Designing an antibody Fv against a LytR C-terminal domain

The target is a LytR C-terminal domain-containing protein from an Acidimicrobiaceae bacterium.

Target sequence: MRVANATTINGLAGKVTDFLAGKGYDVVAPVNANSYLSATTIYYAPGFLYSADSLAEDLALSPASVAPYSSSVPLNLPEEDITVLAGPDLSILANG

Starting Fv, numbered sequentially along each chain: VH: EVQLVQSGRGLVRPGGSLRLSCAASGFTFSDHHMSWVRQGPGMGLEWVSTIFRLGTIIYYVDSVKGRFTISRDNSKDTLFLHMTSLRAEDTAVYYCAKLGDTRKSTSEMESWGQGTLVTVSS VL: DIVMTQSPSTLSASVGDRVTITCRASQSAYKYVAWYQQKPGKAPKLLMYKADTLETGVPSRFSGSGSGTEFTLTISSLQTDDFATYYCQKANDRPYTFGPGTKVEIK

The two are predicted to dock like this:
């Protein structure tokens, strides 16, 4: 999976990546998203909803944060099975 | 050895309530989502509910929404199903089941409890 | 809601027969179907997951295939221990619905 920073908070995607790696997730290098979000969205490829829901729980997010990939996803890189577009609601992970 | 040890059988009148328990051992309980599955007399398996490892994401089959509450106590490695407004069609053997590690992409039920018979009858 | 179906509902066979059980999903389950064996009075036992991956300790005479909406469980040479009811399950997404079961009986 990959984390993308959808905020102006420096290093947020890196902090979220480190948190998820510590939980045993296989996380690739973080990137910046193409746009900002008001809340985190977890995008999943076909067949990955169970994993996306598990990830939402680990990040203290509701199931409403989970959505299937679409053409409106603000990324320039090839899609992973799951992408976390880190919004300001994950800013607490940057403070630790 | 993975073990899921369930509470004993229950007999309840329609409209009654019952709480089932499932005590886990032999694995790190808080690393696994858990489910309840039931089987009516002579019937197939029906998924009832799933609770995620931290207890904050919960799903129910439509027929039990508003009547059943799944919960877990990760400090005591125990899963619960609180059943209210019980109906004759809720008569079944209820199994608890351990799902795979949360990093897996699928929710296969790796280990099962022995089952608890719940009878709802006048 | 997704519907899972199985065929046949009951199958009569002899020891040594090749047995095939089919499972169909009303929507794609991709490859994320699990198979369970249940004997009378016992809890189900996981046989297979991700359509074709054998659970540890399950005999190699069991095999699976399929993706999308159609899946099969095959027993290459039926043994006396294999007379049971078999269930498929959609395992990738809520609801985690089971098929209605296929009972394999002695002919």
């Amino acid at each position: 999976m990959r984390v993308a920073n959808a905020t102006t908070i420096n290093g947020l995607a890196g902090k979220v990546t480190d948190f998820l790696a510590g939980k045993g997730y296989d996380v690739v290098a973080p990137v910046n998203a193409n746009s900002y979000l008001s809340a985190t969205t977890i995008y999943y490829a076909p067949g990955f909803l169970y994993s996306a829901d598990s990830l939402a729980e680990d990040l203290a997010l509701s199931p409403a944060s989970v959505a299937p990939y679409s053409s409106s996803v603000p990324l320039n890189l090839p899609e992973e099975d799951i992408t976390v577009l880190a919004g300001p609601d994950l800013s607490i992970l940057a403070n630790g | 050895e993975v073990q899921l040890v369930q509470s004993g059988r229950g007999l309840v009148r329609p409209g009654g309530s019952l709480r089932l328990s499932c005590a886990a051992s032999g694995f790190t309980f808080s690393d696994h989502h858990m489910s309840w599955v039931r089987q009516g007399p002579g019937m197939g398996l029906e998924w009832v509910s799933t609770i995620f490892r931290l207890g904050t994401i919960i799903y129910y089959v439509d027929s039990v929404k508003g009547r059943f509450t799944i919960s877990r106590d990760n400090s005591k490695d125990t899963l619960f199903l609180h059943m209210t407004s019980l109906r004759a069609e809720d008569t079944a053997v209820y199994y608890c089941a351990k799902l795979g590690d949360t990093r897996k992409s699928t929710s296969e039920m790796e280990s099962w409890g022995q089952g608890t018979l719940v009878t709802v009858s006048s | 809601d997704i519907v899972m179906t199985q065929s046949p509902s009951t199958l009569s066979a002899s020891v040594g027969d090749r047995v095939t059980i089919t499972c169909r999903a009303s929507q794609s389950a991709y490859k994320y179907v699990a198979w369970y064996q249940q004997k009378p009075g016992k809890a189900p036992k996981l046989l297979m997951y991700k359509a074709d991956t054998l659970e540890t300790g399950v005999p190699s005479r069991f095999s699976g295939s399929g993706s999308g909406t159609e899946f099969t469980l095959t027993i290459s040479s039926l043994q006396t221990d294999d007379f049971a009811t078999y269930y498929c399950q959609k395992a990738n997404d809520r609801p985690y619905t089971f098929g209605p079961g296929t009972k394999v009986e002695i002919k």

All structures and binding changes here are computational predictions, and none has been checked by experiment.

1. VH S107G with VL Y32R comes out far behind the starting design, our first reference, in the prediction. In the reference, VH Ser107 in CDR-H3 rests against target Tyr50, and VL Tyr32 in CDR-L1 against target Gly47. Removing one side chain and swapping the other for a flexible cation may undo that fit, but the variant gives no reliable model to inspect.

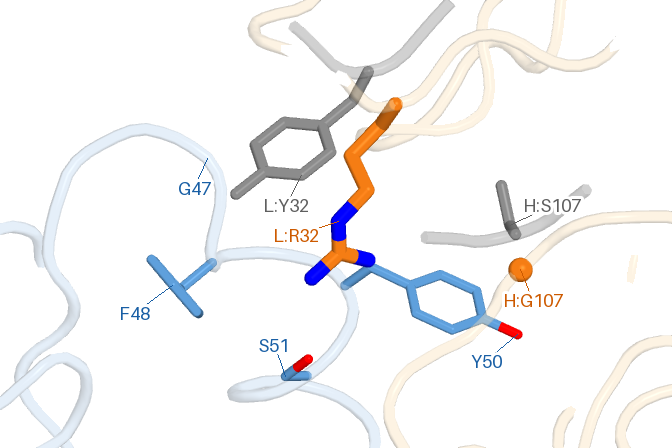
VL Y32R and VH S107G near target Gly47, Phe48, Tyr50 and Ser51, with old side chains gray, new ones orange and target residues blue. Each close-up shows one of several predicted models, with close polar atoms joined by dashes; some don't hold up in repeat predictions, and the text doesn't count them.

2. With VH F52L/G55P and VL R94Y, predicted affinity falls sharply. In CDR-H2, VH Phe52 normally lies across target Tyr50, Asp53, Ser54 and Glu57, while the VH Gly55 backbone hydrogen-bonds to that glutamate. VL Arg94 in CDR-L3 forms a salt bridge with target Asp53. No dependable complex emerges, plausibly because an aromatic ring, a backbone NH and a positive charge disappear together.

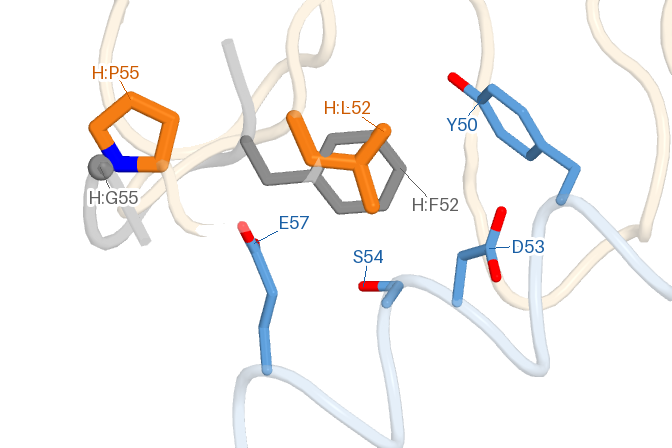
VH F52L/G55P beside target Tyr50, Asp53, Ser54 and Glu57.

3. VH T106E with VL R94L also lands far behind in the prediction. VH Thr106 in CDR-H3 only grazes target Tyr50, whereas VL Arg94 pairs with target Asp53, which leucine cannot do. The lost charge pair is the likelier culprit, though the new binding mode is too uncertain to confirm it.

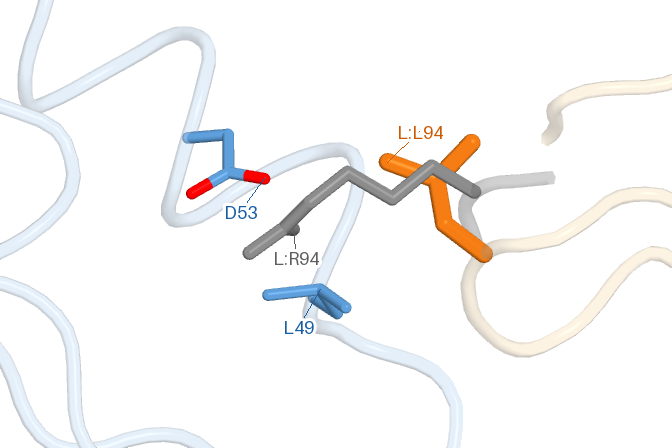
VL R94L with target Leu49 and Asp53.

4. Predicted affinity drops steeply for VH F52Y/S107H. Both original residues sit against target Tyr50, and both replacements are larger. Crowding around that ring is a reasonable guess, but no trustworthy structure shows it.

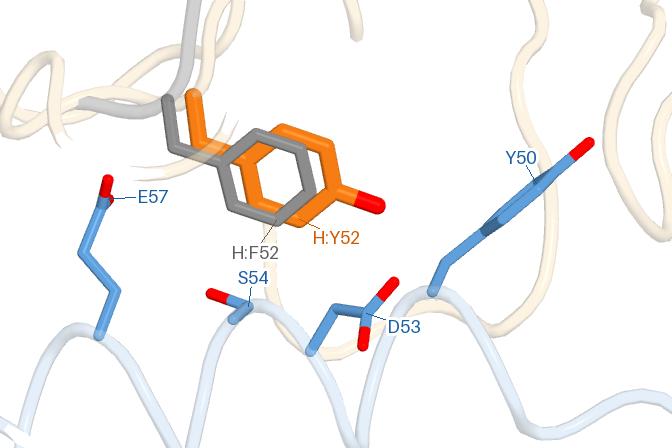
VH F52Y next to target Tyr50, Asp53, Ser54 and Glu57.

5. VH I57E with VL D93L/R94Y is predicted to bind far more weakly. VH Ile57 in CDR-H2 contacts target Glu57 and Pro63 and offers the glutamate a backbone hydrogen bond, while VL Asp93 in CDR-L3 touches target Leu49. The variant cannot be placed with confidence. Adding an acid beside target Glu57 while removing VL Arg94 probably suits this acidic surface poorly.

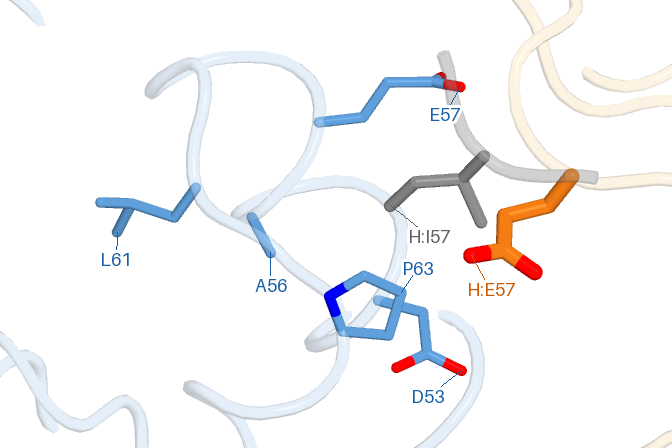
VH I57E among target Asp53, Ala56, Glu57, Leu61 and Pro63.

6. VH T106D with VL N92D leaves predicted affinity about level, and the starting design remains the reference. VH Asp106 brushes target Tyr50, just as the threonine does. In CDR-L3, VL Asp92 loses the asparagine's backbone-to-backbone hydrogen bond with that tyrosine, and the VH Lys104 backbone lets go of target Ser51. Neither bond appears essential.

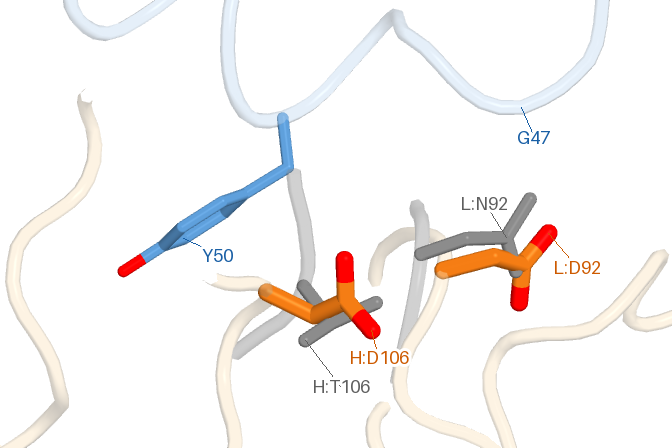
VL N92D and VH T106D near target Gly47 and Tyr50.

7. For VH S107G with VL Y30V/N92D, the prediction is again roughly a tie. VH Gly107 hardly reaches target Tyr50, and VH Phe52 loses its contact with that ring. In CDR-L1, VL Val30 keeps the tyrosine's contact with target Pro46 but not Gly47, while VL Asp92 retains the backbone bond to target Tyr50. Since VH S107G is tolerated here, suspicion for variant 1 shifts toward VL Y32R.

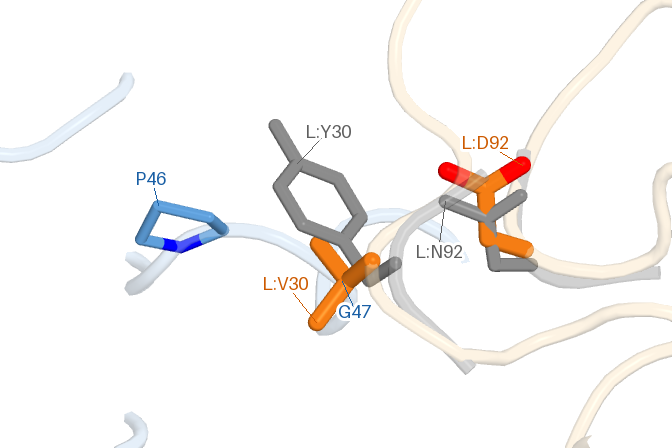
VL Y30V/N92D beside target Pro46 and Gly47.

8. VH R53K/T102S comes out ahead in the prediction and becomes the reference. In CDR-H2, VH Lys53 keeps the arginine's salt bridge to target Asp58 and backbone bond to target Glu57, without its close approach to the like-charged target Lys23. In CDR-H3, VH Thr102 only skims target Ser54, but the smaller serine hydrogen-bonds to it and settles against target Tyr50. Less repulsion, a closer fit or both may outweigh the lost bond between VH Lys104 and target Ser51.

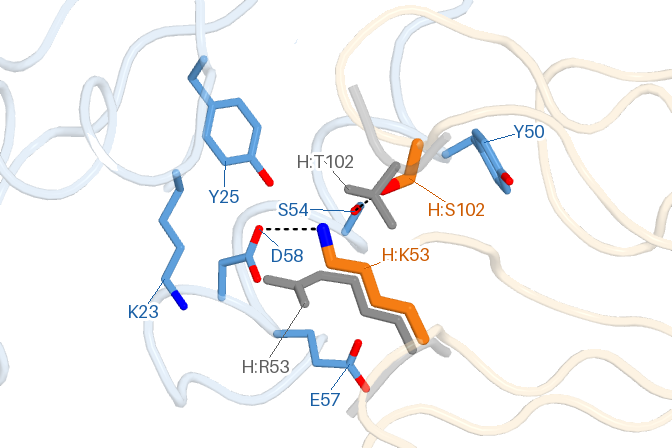
VH R53K/T102S with target Lys23, Tyr25, Tyr50, Ser54, Glu57 and Asp58.

9. With VH H33A/T56S and VL N92D, predicted affinity rises, so this is the new reference. VH Ala33 in CDR-H1 still touches target Tyr50 but gives up the histidine's hydrogen bond to target Ser54, which VH Lys53 now engages. VH Ser56 in CDR-H2 keeps the threonine's bonds to target Glu57 and nestles against it. VL Asp92 loses its backbone bond to target Tyr50 and only grazes target Gly47 and Leu49. Meanwhile, VH Ile57 reaches target Ala56, and VH Tyr59 reaches target Pro63. Smaller side chains may let CDR-H2 seat more closely, though no single mutation can be credited.

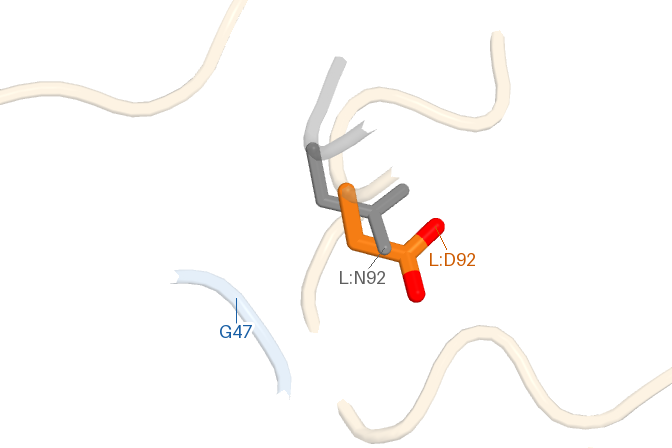
VL N92D near target Gly47.

10. VH L99Y with VL R94K falls behind in the prediction. VH Tyr99 in CDR-H3 contacts target Tyr50, as the leucine does. VL Lys94, however, loses the salt bridge to target Asp53 and most of the contact with target Leu49, and VH Thr106 leaves target Gly47. Arginine's reach and broad guanidinium group seem to supply something that charge alone does not.

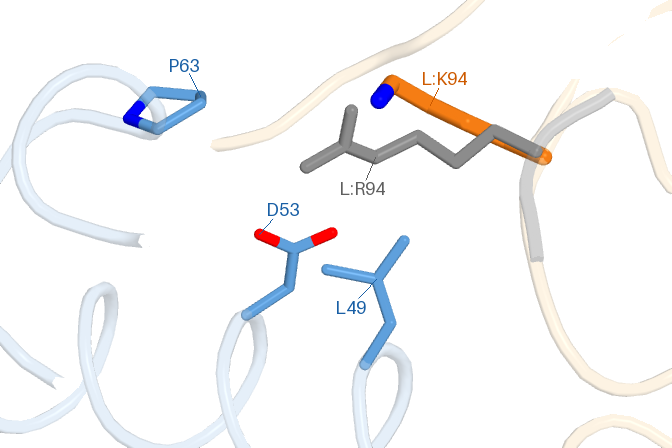
VL R94K with target Leu49, Asp53 and Pro63.

11. VH Y59F/S102V makes little difference to predicted affinity and is not carried forward. Removing the hydroxyls costs VH Tyr59, in CDR-H2, its hydrogen bond to target Asp53, and VH Ser102 its bond to target Ser54. Both replacements still fit against the target, and VH Val102 keeps a backbone bond to target Ser51. Valine's packing on target Ser54 and a new bond from VL Asp92 to the target Gly47 backbone may compensate.

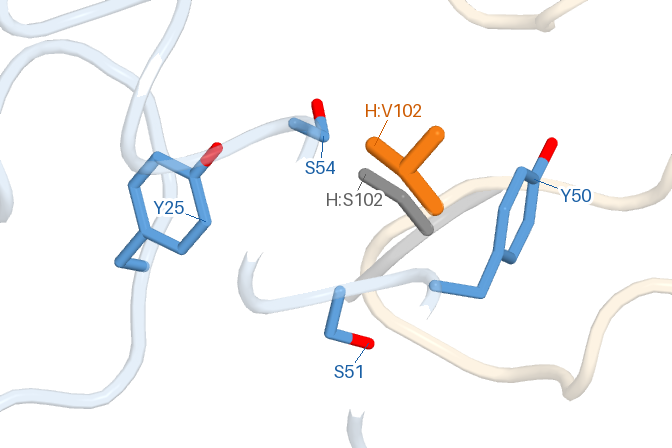
VH S102V among target Tyr25, Tyr50, Ser51 and Ser54.

12. VH F52R/S102R with VL Y30S sends predicted affinity far down. In the reference, VH Phe52 and Ser102 both meet target Tyr50 and Ser54, and VL Tyr30 covers target Pro46. No credible complex is found. Long, charged arginines may not fit this snug patch, even with acids nearby.

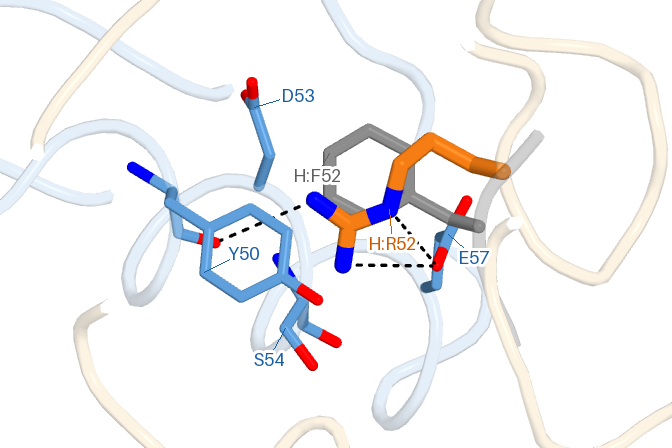
VH F52R facing target Tyr50, Asp53, Ser54 and Glu57.

13. The prediction puts VH S56N with VL R94S well behind the reference. VH Asn56 keeps the backbone bond to target Glu57 but loses the one made by the serine hydroxyl. VL Ser94 has no lasting hold on the target, giving up both Leu49 and Asp53. Contacts with target Gly47, Ala56 and Pro63 also go, suggesting a wider loosening.

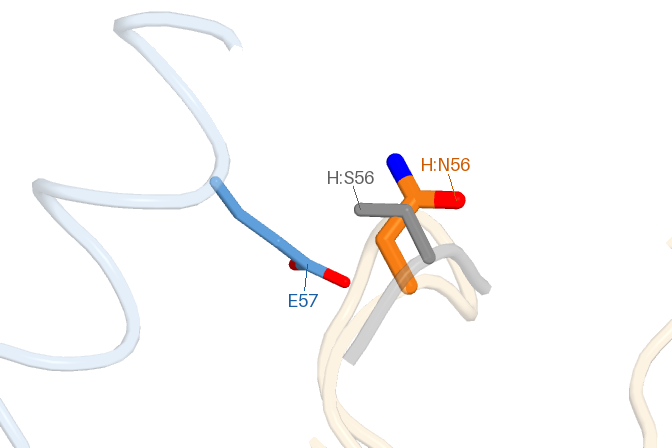
VH S56N beside target Glu57.

14. Predicted affinity rises with VH S107T and VL Y96M, which together give the next reference. VH Thr107 lies against target Tyr50, as the serine does. In CDR-L3, neither VL Tyr96 nor its replacement holds a steady target contact in this background, and VL Asp93 drifts off target Leu49. The contacts do not explain the gain, though better packing between VH and VL is conceivable.

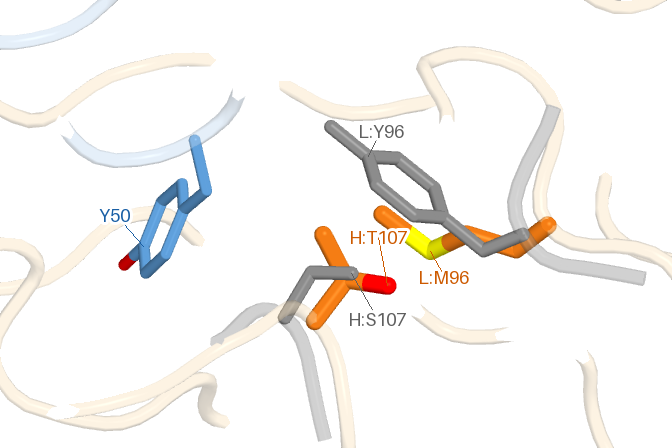
VH S107T and VL Y96M near target Tyr50.

15. VH L99V/R103N with VL R94K comes out behind in the prediction. VH Val99 still meets target Tyr50. In CDR-H3, VH Asn103 stays against target Tyr25 but lacks the arginine's hydrogen bond to the target Gly24 backbone. VL Lys94 again fails to bridge to target Asp53, and either loss could contribute.

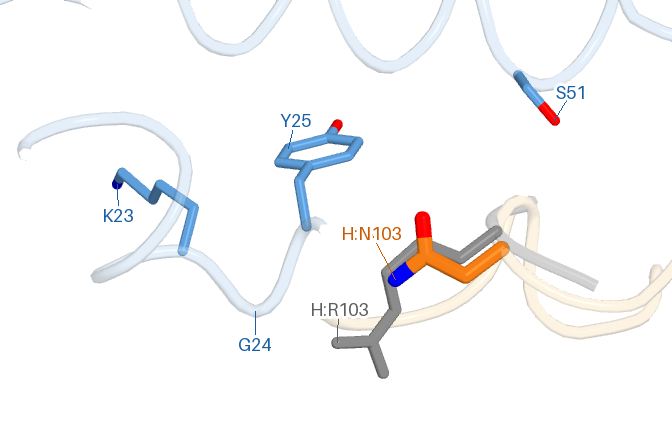
VH R103N with target Lys23, Gly24, Tyr25 and Ser51.

16. With VH G55I/S56T and VL Y30L, predicted affinity falls. Both VH positions keep their hydrogen bonds to target Glu57, and VL Leu30 still covers target Pro46. The losses lie elsewhere: VH Ile57 leaves target Ala56, VH Thr106 leaves target Gly47, and VL Tyr32 leaves target Pro46. Branched side chains in the CDR-H2 turn may shift how the Fv sits.

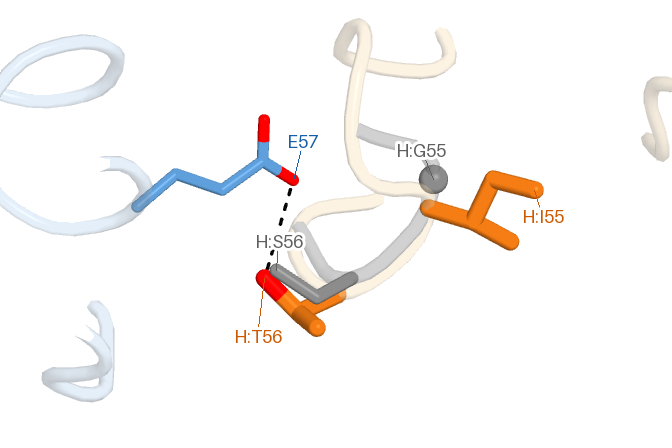
VH G55I/S56T around target Glu57.

17. VH F52H/K53R/L54S ends up far behind in the prediction. VH His52 touches target Tyr50 and Asp53 but, unlike phenylalanine, misses Ser54. VH Arg53 keeps the bridge to target Asp58 yet loses the lysine's bond to target Ser54, and VH Arg103 releases target Gly24. In CDR-H2, VH Ser54 adds a hydrogen bond to target Glu57 that leucine cannot make, apparently too little to offset the weaker hold on this helix.

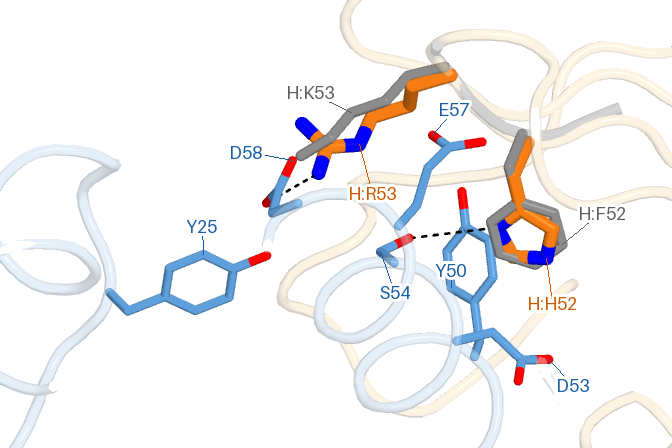
VH F52H/K53R with target Tyr25, Tyr50, Asp53, Ser54, Glu57 and Asp58.

The best design overall is variant 14, carrying VH H33A/R53K/T56S/T102S/S107T and VL N92D/Y96M. Its predicted affinity is far above the starting design's, and its interface is modelled with confidence.

Final sequence: VH: EVQLVQSGRGLVRPGGSLRLSCAASGFTFSDHAMSWVRQGPGMGLEWVSTIFKLGSIIYYVDSVKGRFTISRDNSKDTLFLHMTSLRAEDTAVYYCAKLGDSRKSTTEMESWGQGTLVTVSS VL: DIVMTQSPSTLSASVGDRVTITCRASQSAYKYVAWYQQKPGKAPKLLMYKADTLETGVPSRFSGSGSGTEFTLTISSLQTDDFATYYCQKADDRPMTFGPGTKVEIK

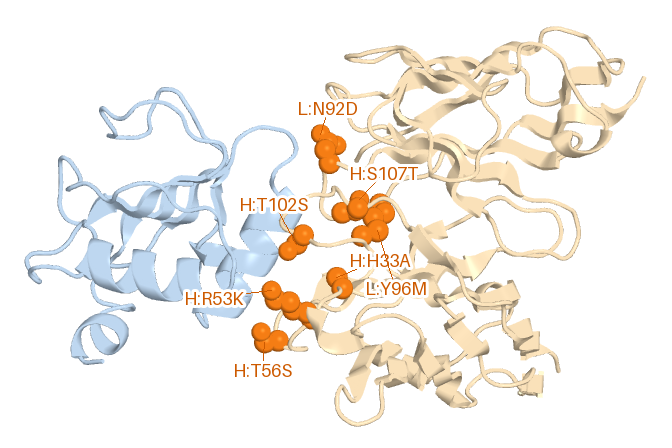
The final complex, with the target pale blue, the binder pale orange and side chains that differ from the start as orange spheres.

The predictions favor a binder that grips the target's helical stretch from Leu49 to Asp58. They place small or hydrophobic side chains around target Tyr50: VH Ala33, Phe52, Leu99, Ser102 and Thr107. Each target acid gets a suitable partner, with VL Arg94 for Asp53, VH Lys53 for Asp58, and the VH 53–57 backbone plus the VH Ser56 hydroxyl for Glu57. At the edges, VL Tyr30 and Tyr32 cover target Pro46, VH Ile57 and Tyr59 cover target Pro63, and VH Arg103 reaches target Gly24 and Tyr25.

Above all, the predictions argue against replacing VH Phe52 or VL Arg94, even conservatively. Every variant that does so falls behind, although each carries other mutations too. More tentatively, they disfavor large polar side chains crowding target Tyr50, and extra bulk or negative charge in the CDR-H2 turn beside target Glu57.